A lysine in a surface loop marks this site, its long, positively charged side chain offering both a hydrocarbon stem to lean on and an amino group to pair with. The target is a T9SS type A sorting domain-containing protein from a Bacteroidota bacterium, possibly just one domain of it, and the binder is an antibody Fv. All structures and binding outcomes here are computed estimates, and none has been measured.

Target sequence: MGLDEDLTASSVQLKLFPNPATNHINLQTTGFKNSTITILNTMGQTVFTSNLSEAQNQTTINISKLSSGVYFIKVNDNENAVTLKFVKQ

Starting design: VH: EVKLVESGGGLVQPGGSLKLSCATSGFTFSNSGMYWVRQNSEKRLEWVAFIGAYGGDPFYADIVKGRFTISRDNAKNTLYLQMSRLKSEDTAMYYCTRDNVNDDFLPENQYAMVDWGQGTLVTVSA VL: DIQMTQTTSSLSASLGDRVTISCRASQDISNYLNWYQQKPDGTVKLLIFYTSRLQSGVPSRFSGSGSGTDYSLTISNLEQEDIATYFCQQDSNRRSTFGGGTKLEIL

Predicted complex (target, then binder):
């Protein structure tokens, strides 16, 4: 038993590099439709938001104005959401 | 309507101090990063300082580091620039600016100075 | 620091003309390039951000392009209100820098 639908629904991928990062992070996405990118600090506050079109599988984000610390980046479309942690130096 | 209104400029001798204020309205100040930018008599624009919305140390242009302090009071919707040990090269029109990050219709991947005040003039002269 | 160069400091054109203002960075700034307009009264507003994104409320006769180190602002169908000085600005790192400005005069 087991439902393959949950595994299929989780087949999107998000990669982030470098980590730690200084001025820029690169996102690589697979399987997302038109999406929202959100960066959150450890208090859950949004410090950056942007959009990612379905045609894009890479984007570079300028984080130079973020304070040093731990952040979470979320990419979500209507059906999927993936969150990664990164460190801003 | 977004408003940014700088005040506190004036004439000061070298070595002196001034504190600039920027009163803001028409946006959620506590969610916005803020800048000070200055324009000298040759019309060159120079970024001076940045303070983010969500804690963390502010950062400064090298030529003002150690002499200027940017701060904010979110309860009063006011940005400040404390200037000390002023020099003649600090003479400029000082602008308060708002960062465009966290706007609902933000474009991808950028910081930009989306709103500017009218400026306050600082003159450092012996 | 990244130096931003606008080699043309002053430009004259006629109403209805199309003009292009150039901006060059001393190193690759990855399209983190903004354009500002400063009117003669000192008022500054954002025109273009991230190379080509038009700020809300800015007329569509303004456009931006470029990549790497070379960027430009194009103003089509010049109007009297376009008399201003135009500045580019890079924000690819913590030490944002501006070009020296290009003053546009309309004959």
């Amino acid at each position: 038993m087991g439902l393959d639908e949950d595994l299929t629904a989780s087949s999107v991928q998000l990669k982030l590099f470098p980590n730690p990062a200084t001025n820029h992070i690169n996102l690589q996405t697979t399987g997302f439709k038109n999406s929202t990118i959100t960066i959150l600090n450890t208090m859950g506050q949004t410090v950056f938001t942007s959009n990612l079109s379905e045609a894009q599988n890479q984007t570079t984000i300028n984080i130079s104005k973020l304070s040093s610390g731990v952040y979470f980046i979320k990419v979500n479309d209507n059906e999927n959401a993936v969150t990664l942690k990164f460190v801003k130096q | 309507e977004v408003k940014l209104v700088e005040s506190g400029g004036g004439l000061v001798q070298p070595g002196g101090s001034l504190k600039l204020s920027c009163a803001t309205s028409g946006f959620t100040f506590s969610n916005s990063g803020m800048y000070w930018v200055r324009q000298n008599s040759e019309k060159r624009l120079e970024w001076v300082a940045f303070i983010g919305a969500y804690g963390g140390d502010p950062f400064y242009a090298d030529i003002v580091k150690g002499r200027f302090t940017i701060s904010r009071d979110n309860a009063k919707n006011t940005l400040y620039l404390q200037m000390s040990r002023l020099k003649s090269e600090d003479t400029a029109m000082y602008y308060c600016t708002r960062d465009n990050v966290n706007d609902d219709f933000l474009p991808e991947n950028q910081y930009a100075m989306v709103d500017w005040g009218q400026g306050t003039l600082v003159t450092v002269s012996a | 620091d990244i130096q931003m160069t606008q080699t043309t400091s002053s430009l004259s054109a006629s109403l209805g003309d199309r003009v292009t203002i150039s901006c060059r960075a001393s190193q690759d700034i990855s399209n983190y390039l903004n354009w500002y307009q400063q009117k003669p009264d000192g008022t500054v507003k954002l025109l273009i951000f991230y190379t080509s994104r038009l700020q809300s409320g800015v007329p569509s006769r303004f456009s931006g392009s470029g990549s790497g180190t070379d960027y430009s602002l194009t103003i089509s169908n010049l109007e009297q209100e376009d008399i201003a000085t135009y500045f580019c600005q890079q924000d690819s790192n913590r030490r944002s820098t501006f070009g020296g400005g290009t003053k546009l005069e309309i004959l």

Binder residues carry VH or VL and are numbered sequentially along each chain, not by an antibody scheme. Residues without a chain label belong to the target.

The lysine is Lys65. At the start, VH Tyr35, VH Phe50, VH Phe59 and VH Tyr111 surround it, and VL Asp91 forms a salt bridge to it. Nearby, VL Tyr32 lies against the strand residues His24 and Asn62. Each round mutates the parent sequence, the best design so far, and is judged against it.

Problem: Does predicted binding survive VH Asn109Asp + VL Asp91Ser intact?

Solution: No, it weakens greatly. In CDR-H3, VH Asn109 donates a hydrogen bond to the Thr60 backbone, which aspartate cannot do. In CDR-L3, serine lacks the charge that pairs VL Asp91 with Lys65. The variant has no reliable pose, so either loss could be responsible. The starting design remains the parent.

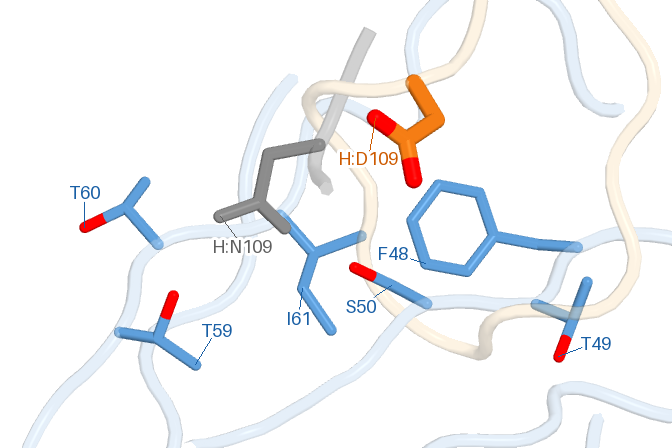
VH Asn109Asp, laid onto the earlier pose near Phe48 and Thr60, with the old side chain gray, the new one orange and target residues blue. The close-ups each come from a single predicted structure, whose polar contacts are dashed; the discussion ignores those that don't recur across predictions.

Problem: Up, down, or flat: predicted binding after VH Val101Leu + VL Tyr32Phe?

Solution: Up, by a wide margin. In CDR-L1, VL Phe32 gives up the tyrosine's hydrogen bonds to the Thr60 and Asn62 backbone, but rests against His24, Thr60 and Asn62. This patch may suit a plain ring better than a hydroxyl that needs a partner. VH Leu101 loses the valine's contact with Phe48, and the two effects cannot be separated. Both mutations enter the parent sequence.

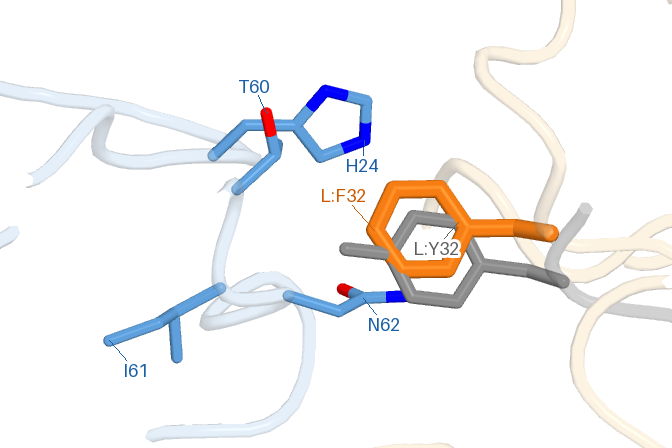
VL Tyr32Phe beside His24, Thr60 and Asn62.

Problem: For the VH Phe59Ser + VH Gln110Glu + VL Asp91Val variant, which way does predicted binding move?

Solution: Steeply downward. Serine removes a CDR-H2 ring from Lys65, and VL Val91 keeps the backbone hydrogen bond to Asn62 but loses the salt bridge. VH Glu110 loses a marginal contact with Thr60. The pose shifts and VH Tyr35 also leaves Lys65, so dismantling the lysine's surroundings is the likely cost. The parent stands.

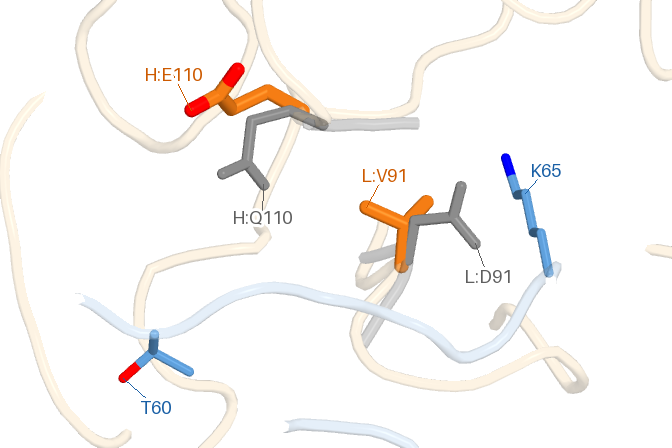
VL Asp91Val and VH Gln110Glu with Thr60 and Lys65.

Problem: Is predicted binding preserved through VH Ser30Arg + VL Ser92Asn?

Solution: No, it weakens. VH position 30 has no stable contact before or after. VL Asn92 keeps the backbone hydrogen bond to His24 and adds one from its side chain, while VL Asn93 gains a backbone bond to Lys65. These gains do not explain the decline, and neither mutation is kept.

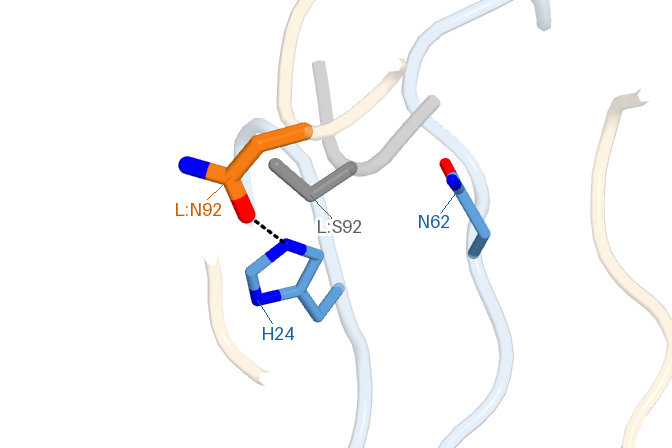
VL Ser92Asn beside His24 and Asn62.

Problem: Up, down, or flat after VH Ser30Arg + VH Asn109Asp + VL Phe32Tyr?

Solution: Predicted binding is far down. In this parent, VH Asn109 lies against Phe48 and hydrogen-bonds to Ser50, and aspartate does neither. Restoring VL Tyr32 loses the Thr60 contact, while VH Arg30 remains off the target. New contacts elsewhere, including VH Leu101 with Phe48, apparently fail to compensate. The parent is unchanged.

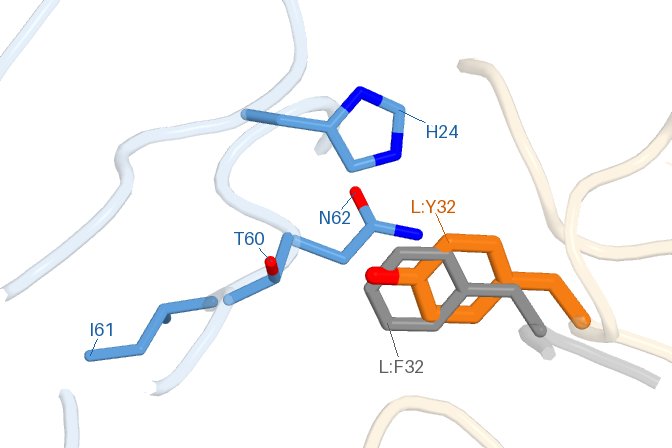
VL Phe32Tyr beside His24, Thr60 and Asn62.

Problem: In which direction does VH Pro107Gly + VL Asp91Asn take predicted binding?

Solution: Downward. VH Pro107 sits against Val47 and pairs backbone to backbone with Thr49. Glycine trades both for a backbone bond to Ser50 and probably loosens CDR-H3. VL Asn91 still hydrogen-bonds to Lys65, but a neutral amide cannot replace the attraction between charges. Both mutations are dropped.

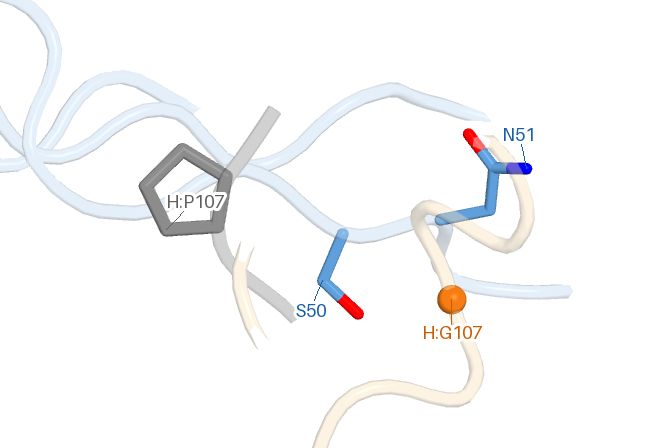
VH Pro107Gly near Ser50 and Asn51, with the old binder laid onto the new pose.

Problem: Does predicted binding come through VL Asp91Asn + VL Ser92Asn intact?

Solution: No, it weakens. The salt bridge to Lys65 again becomes a neutral hydrogen bond, and VL Asn92 holds His24 through its side chain instead of its backbone. Losing the charge is a plausible cause, although VL Ser92Asn also features in the decline of round 4. The parent stays.

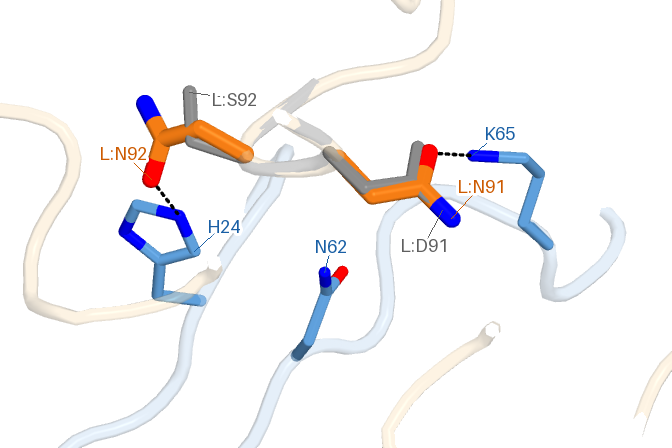
VL Ser92Asn and VL Asp91Asn with His24, Asn62 and Lys65.

Problem: Is predicted binding up, down, or flat with VH Tyr111Glu + VL Ser92Ile?

Solution: Sharply down, with no dependable pose. In the parent, VH Tyr111 lays its ring against Asn62 and Lys65. Glutamate complements the lysine's charge but lacks that broad surface. Branched isoleucine may also disturb the backbone bond from VL position 92 to His24. Neither is retained.

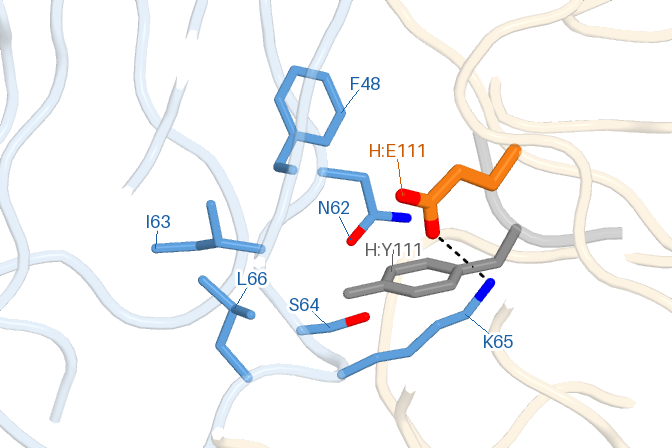
VH Tyr111Glu among Phe48, Asn62, Ile63 and Lys65.

Problem: For VH Phe50Met + VL Arg94Thr, what is the direction of any predicted change in binding?

Solution: Downward. VH Met50 still touches Lys65. VL Arg94 lies along Ser64 and hydrogen-bonds to the Ser64 and Leu66 backbone, whereas the shorter threonine keeps only the Ser64 bond. The VL Asp91 salt bridge disappears too. These losses seem to outweigh any relief from removing a positive charge near Lys88, and the parent is kept.

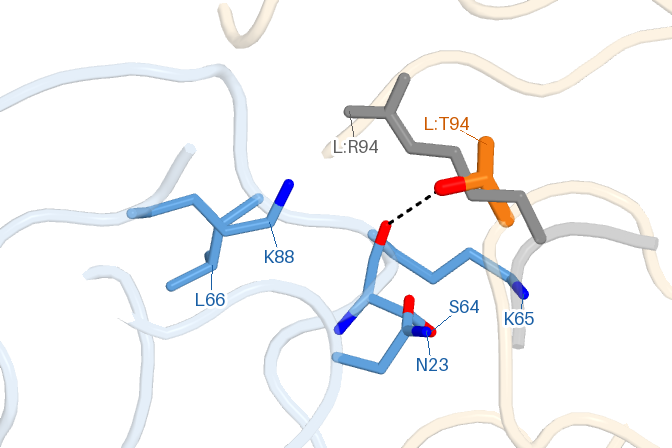
VL Arg94Thr near Ser64, Leu66 and Lys88.

Problem: Does predicted binding withstand VH Asn109Asp + VH Tyr111Glu + VL Asp91Ser?

Solution: No, it falls heavily, and no pose can be trusted. The mutations remove the amide facing Phe48 and Ser50, the ring against Asn62 and Lys65, and the salt-bridging aspartate. Two new acids in CDR-H3 evidently do not make up for them. The parent carries on.

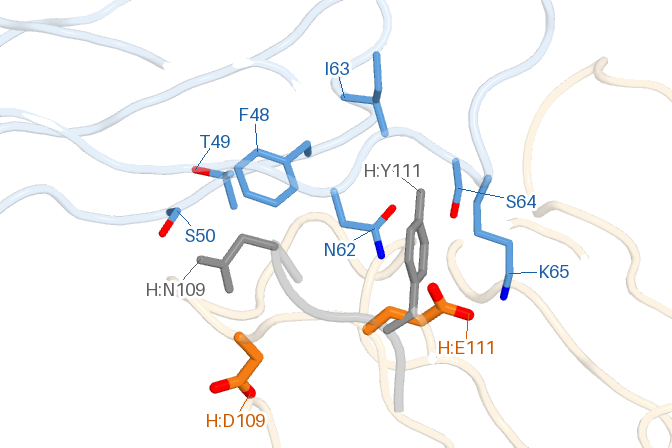
VH Tyr111Glu and VH Asn109Asp near Phe48, Ser50, Asn62 and Lys65.

Problem: Up, down, or flat: predicted binding after VH Leu106Val + VL Phe32Leu?

Solution: Far down. VH position 106 merely shifts from grazing Thr49 to grazing Ser50. VL Leu32 still meets His24 and Asn62 but misses Thr60, as tyrosine does in round 5. This suggests that the patch wants phenylalanine's flat shape as well as its hydrophobicity, though neither round changes it alone. Both mutations are discarded.

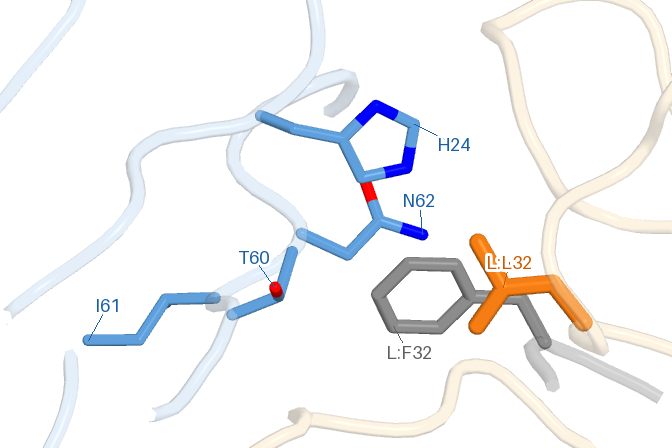
VL Phe32Leu beside His24, Thr60 and Asn62.

Problem: Which way does predicted binding go for VH Asn109Asp + VH Tyr111Glu + VL Asp91Ile?

Solution: Strongly downward. This repeats round 10 with isoleucine instead of serine at VL position 91, and again no credible pose emerges. A hydrophobic side chain there offers Lys65 no countercharge and does not rescue the loss of the VH amide and ring. The parent holds.

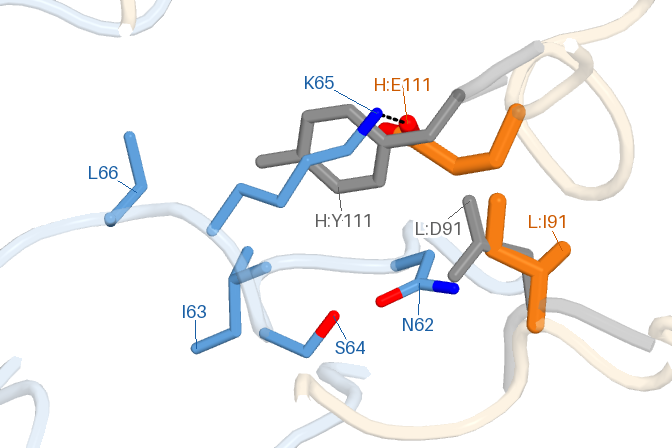
VH Tyr111Glu and VL Asp91Ile with Asn62, Ser64 and Lys65.

Problem: Does predicted binding survive VH Gly56Ala + VH Tyr111Arg intact?

Solution: No, it weakens severely, leaving the pose uncertain. Arginine replaces the ring beside Lys65 with a like charge, which may repel it. VH Gly56 only brushes Ser67, but even a methyl group could strain this CDR-H2 turn. Neither mutation goes forward.

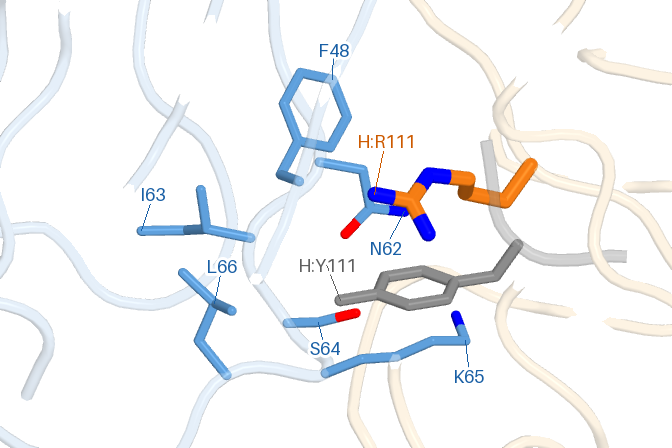
VH Tyr111Arg among Phe48, Asn62, Ile63 and Lys65.

Problem: Up, down, or flat with VH Gly56Leu + VL Ser30Arg + VL Phe32Tyr?

Solution: Predicted binding is far down, again without a reliable pose. Bulky side chains replace two small residues at the rim, VH Gly56 by Ser67 and VL Ser30 by His24, while the hydroxyl returns to the ring facing Thr60. Crowding is possible, but no single cause can be assigned. The parent remains.

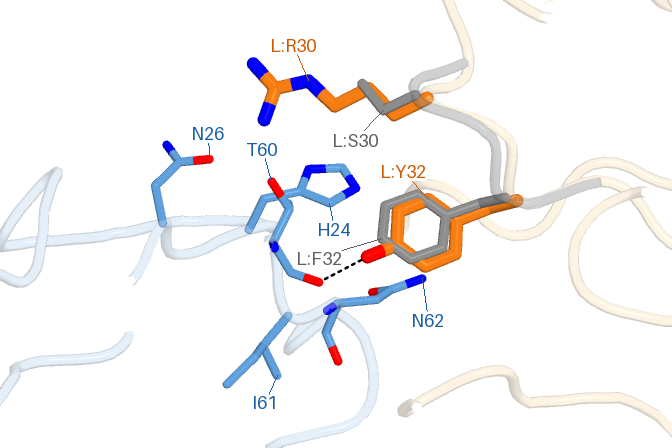
VL Phe32Tyr and VL Ser30Arg near His24, Asn26, Thr60 and Asn62.

Problem: For the VH Leu106Gly + VH Tyr111Asp + VL Arg94His variant, where does predicted binding head?

Solution: Steeply downward. VH Asp111 does form a salt bridge with Lys65, and VH Gly106 gains a backbone bond to Ser50. However, the ring against Asn62 and Lys65 is gone, and VL His94 loses the arginine's bonds to the Ser64 and Leu66 backbone. A charge pair seems poor payment for these losses, and the parent is retained.

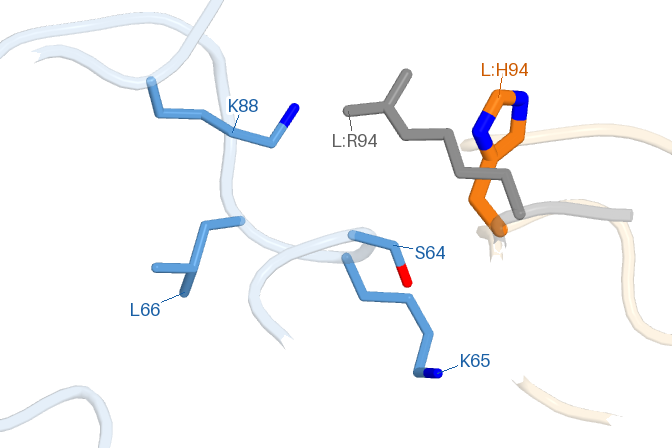
VL Arg94His near Ser64, Lys65, Leu66 and Lys88.

Problem: Is predicted binding left intact by VH Glu108Met + VL Asp91Tyr + VL Asn93Tyr?

Solution: No, it weakens, and the antibody docks differently. VH Met108 meets Thr60 and Ile61, where glutamate only skims Phe48 and Thr49. VL Tyr91 leaves Asn62 and Lys65 for Ser53 and Gln56, and VL Tyr93 ends up just touching Glu54 and Ala55. Two large rings in CDR-L3 may not fit against the lysine's loop. None of the mutations is kept.

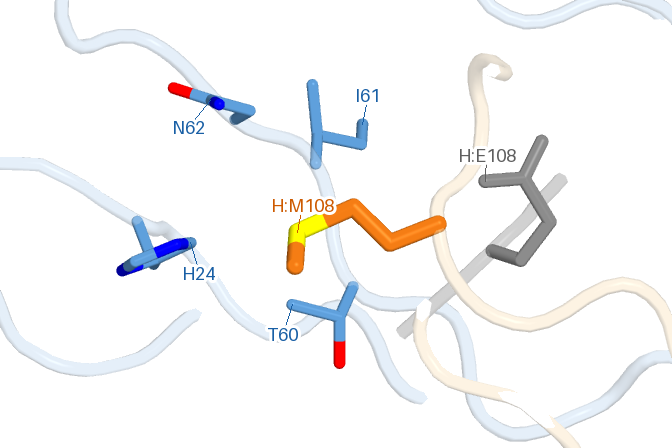
VH Glu108Met near Thr60 and Ile61, with the old binder laid onto the new pose.

Problem: Up, down, or flat: predicted binding after VL Asp91Asn + VL Asn93Glu + VL Ser96Asp?

Solution: Up. VL Asn91 keeps the backbone bond to Asn62 but loses the salt bridge, and VL Asp96, at a position previously out of contact, now pairs with Lys65. VL Glu93 adds a backbone bond to the lysine. Elsewhere, VH Leu106 reaches Thr46, VH Tyr111 reaches Ile63, and VL Ser92 adds a side-chain bond to His24. Comparison with rounds 6 and 7 suggests that the acid can move as long as Lys65 keeps a well-placed partner, though no mutation is isolated. All three enter the parent sequence.

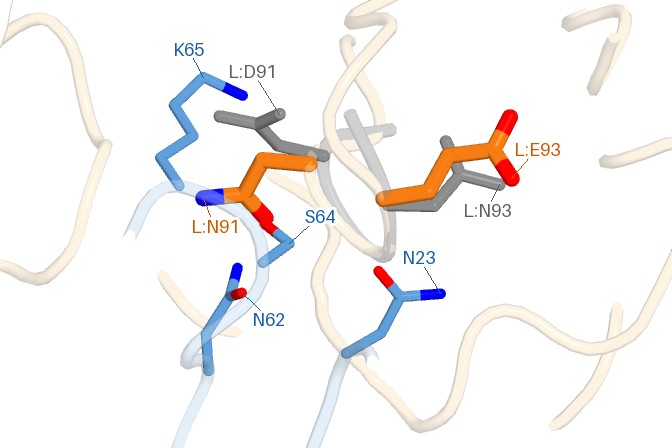
VL Asp91Asn and VL Asn93Glu with Asn23, Asn62, Ser64 and Lys65.

The best design overall is this one, carrying VH Val101Leu + VL Tyr32Phe + VL Asp91Asn + VL Asn93Glu + VL Ser96Asp. It is predicted to bind far better than the start, through a confidently modelled interface.

Final design: VH: EVKLVESGGGLVQPGGSLKLSCATSGFTFSNSGMYWVRQNSEKRLEWVAFIGAYGGDPFYADIVKGRFTISRDNAKNTLYLQMSRLKSEDTAMYYCTRDNLNDDFLPENQYAMVDWGQGTLVTVSA VL: DIQMTQTTSSLSASLGDRVTISCRASQDISNFLNWYQQKPDGTVKLLIFYTSRLQSGVPSRFSGSGSGTDYSLTISNLEQEDIATYFCQQNSERRDTFGGGTKLEIL

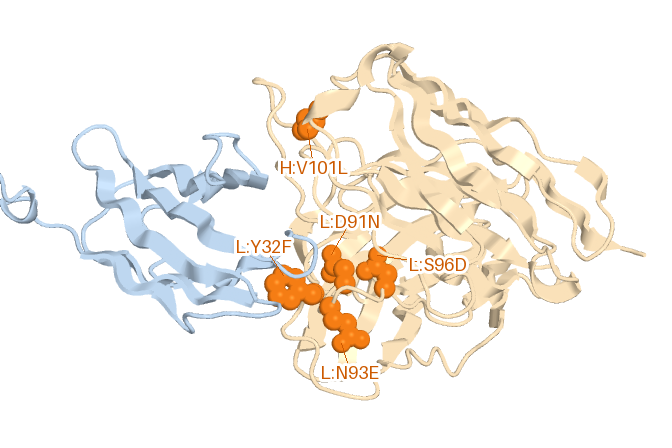
The whole final complex, with the target pale blue, the binder pale orange and side chains that differ from the start as orange spheres.

The predictions favor a binder built around Lys65, with aromatic rings at VH positions 35, 50, 59 and 111 and an aspartate reaching it from VL position 91 or 96. They favor phenylalanine at VL position 32 across His24, Thr60 and Asn62, and arginine at VL position 94 to reach the Ser64 and Leu66 backbone despite nearby Lys88. VH Pro107 suits the stretch from Thr46 to Thr49, and the CDR-L3 backbone supplies hydrogen bonds to His24, Asn62 and Lys65.

Because every round combines mutations, the cautions are inferences. The predictions discourage a charged replacement for VH Tyr111, aspartate at VH position 109, a side chain at VH position 56, bulky rings at VL positions 91 and 93, and any change that leaves Lys65 without an acidic partner.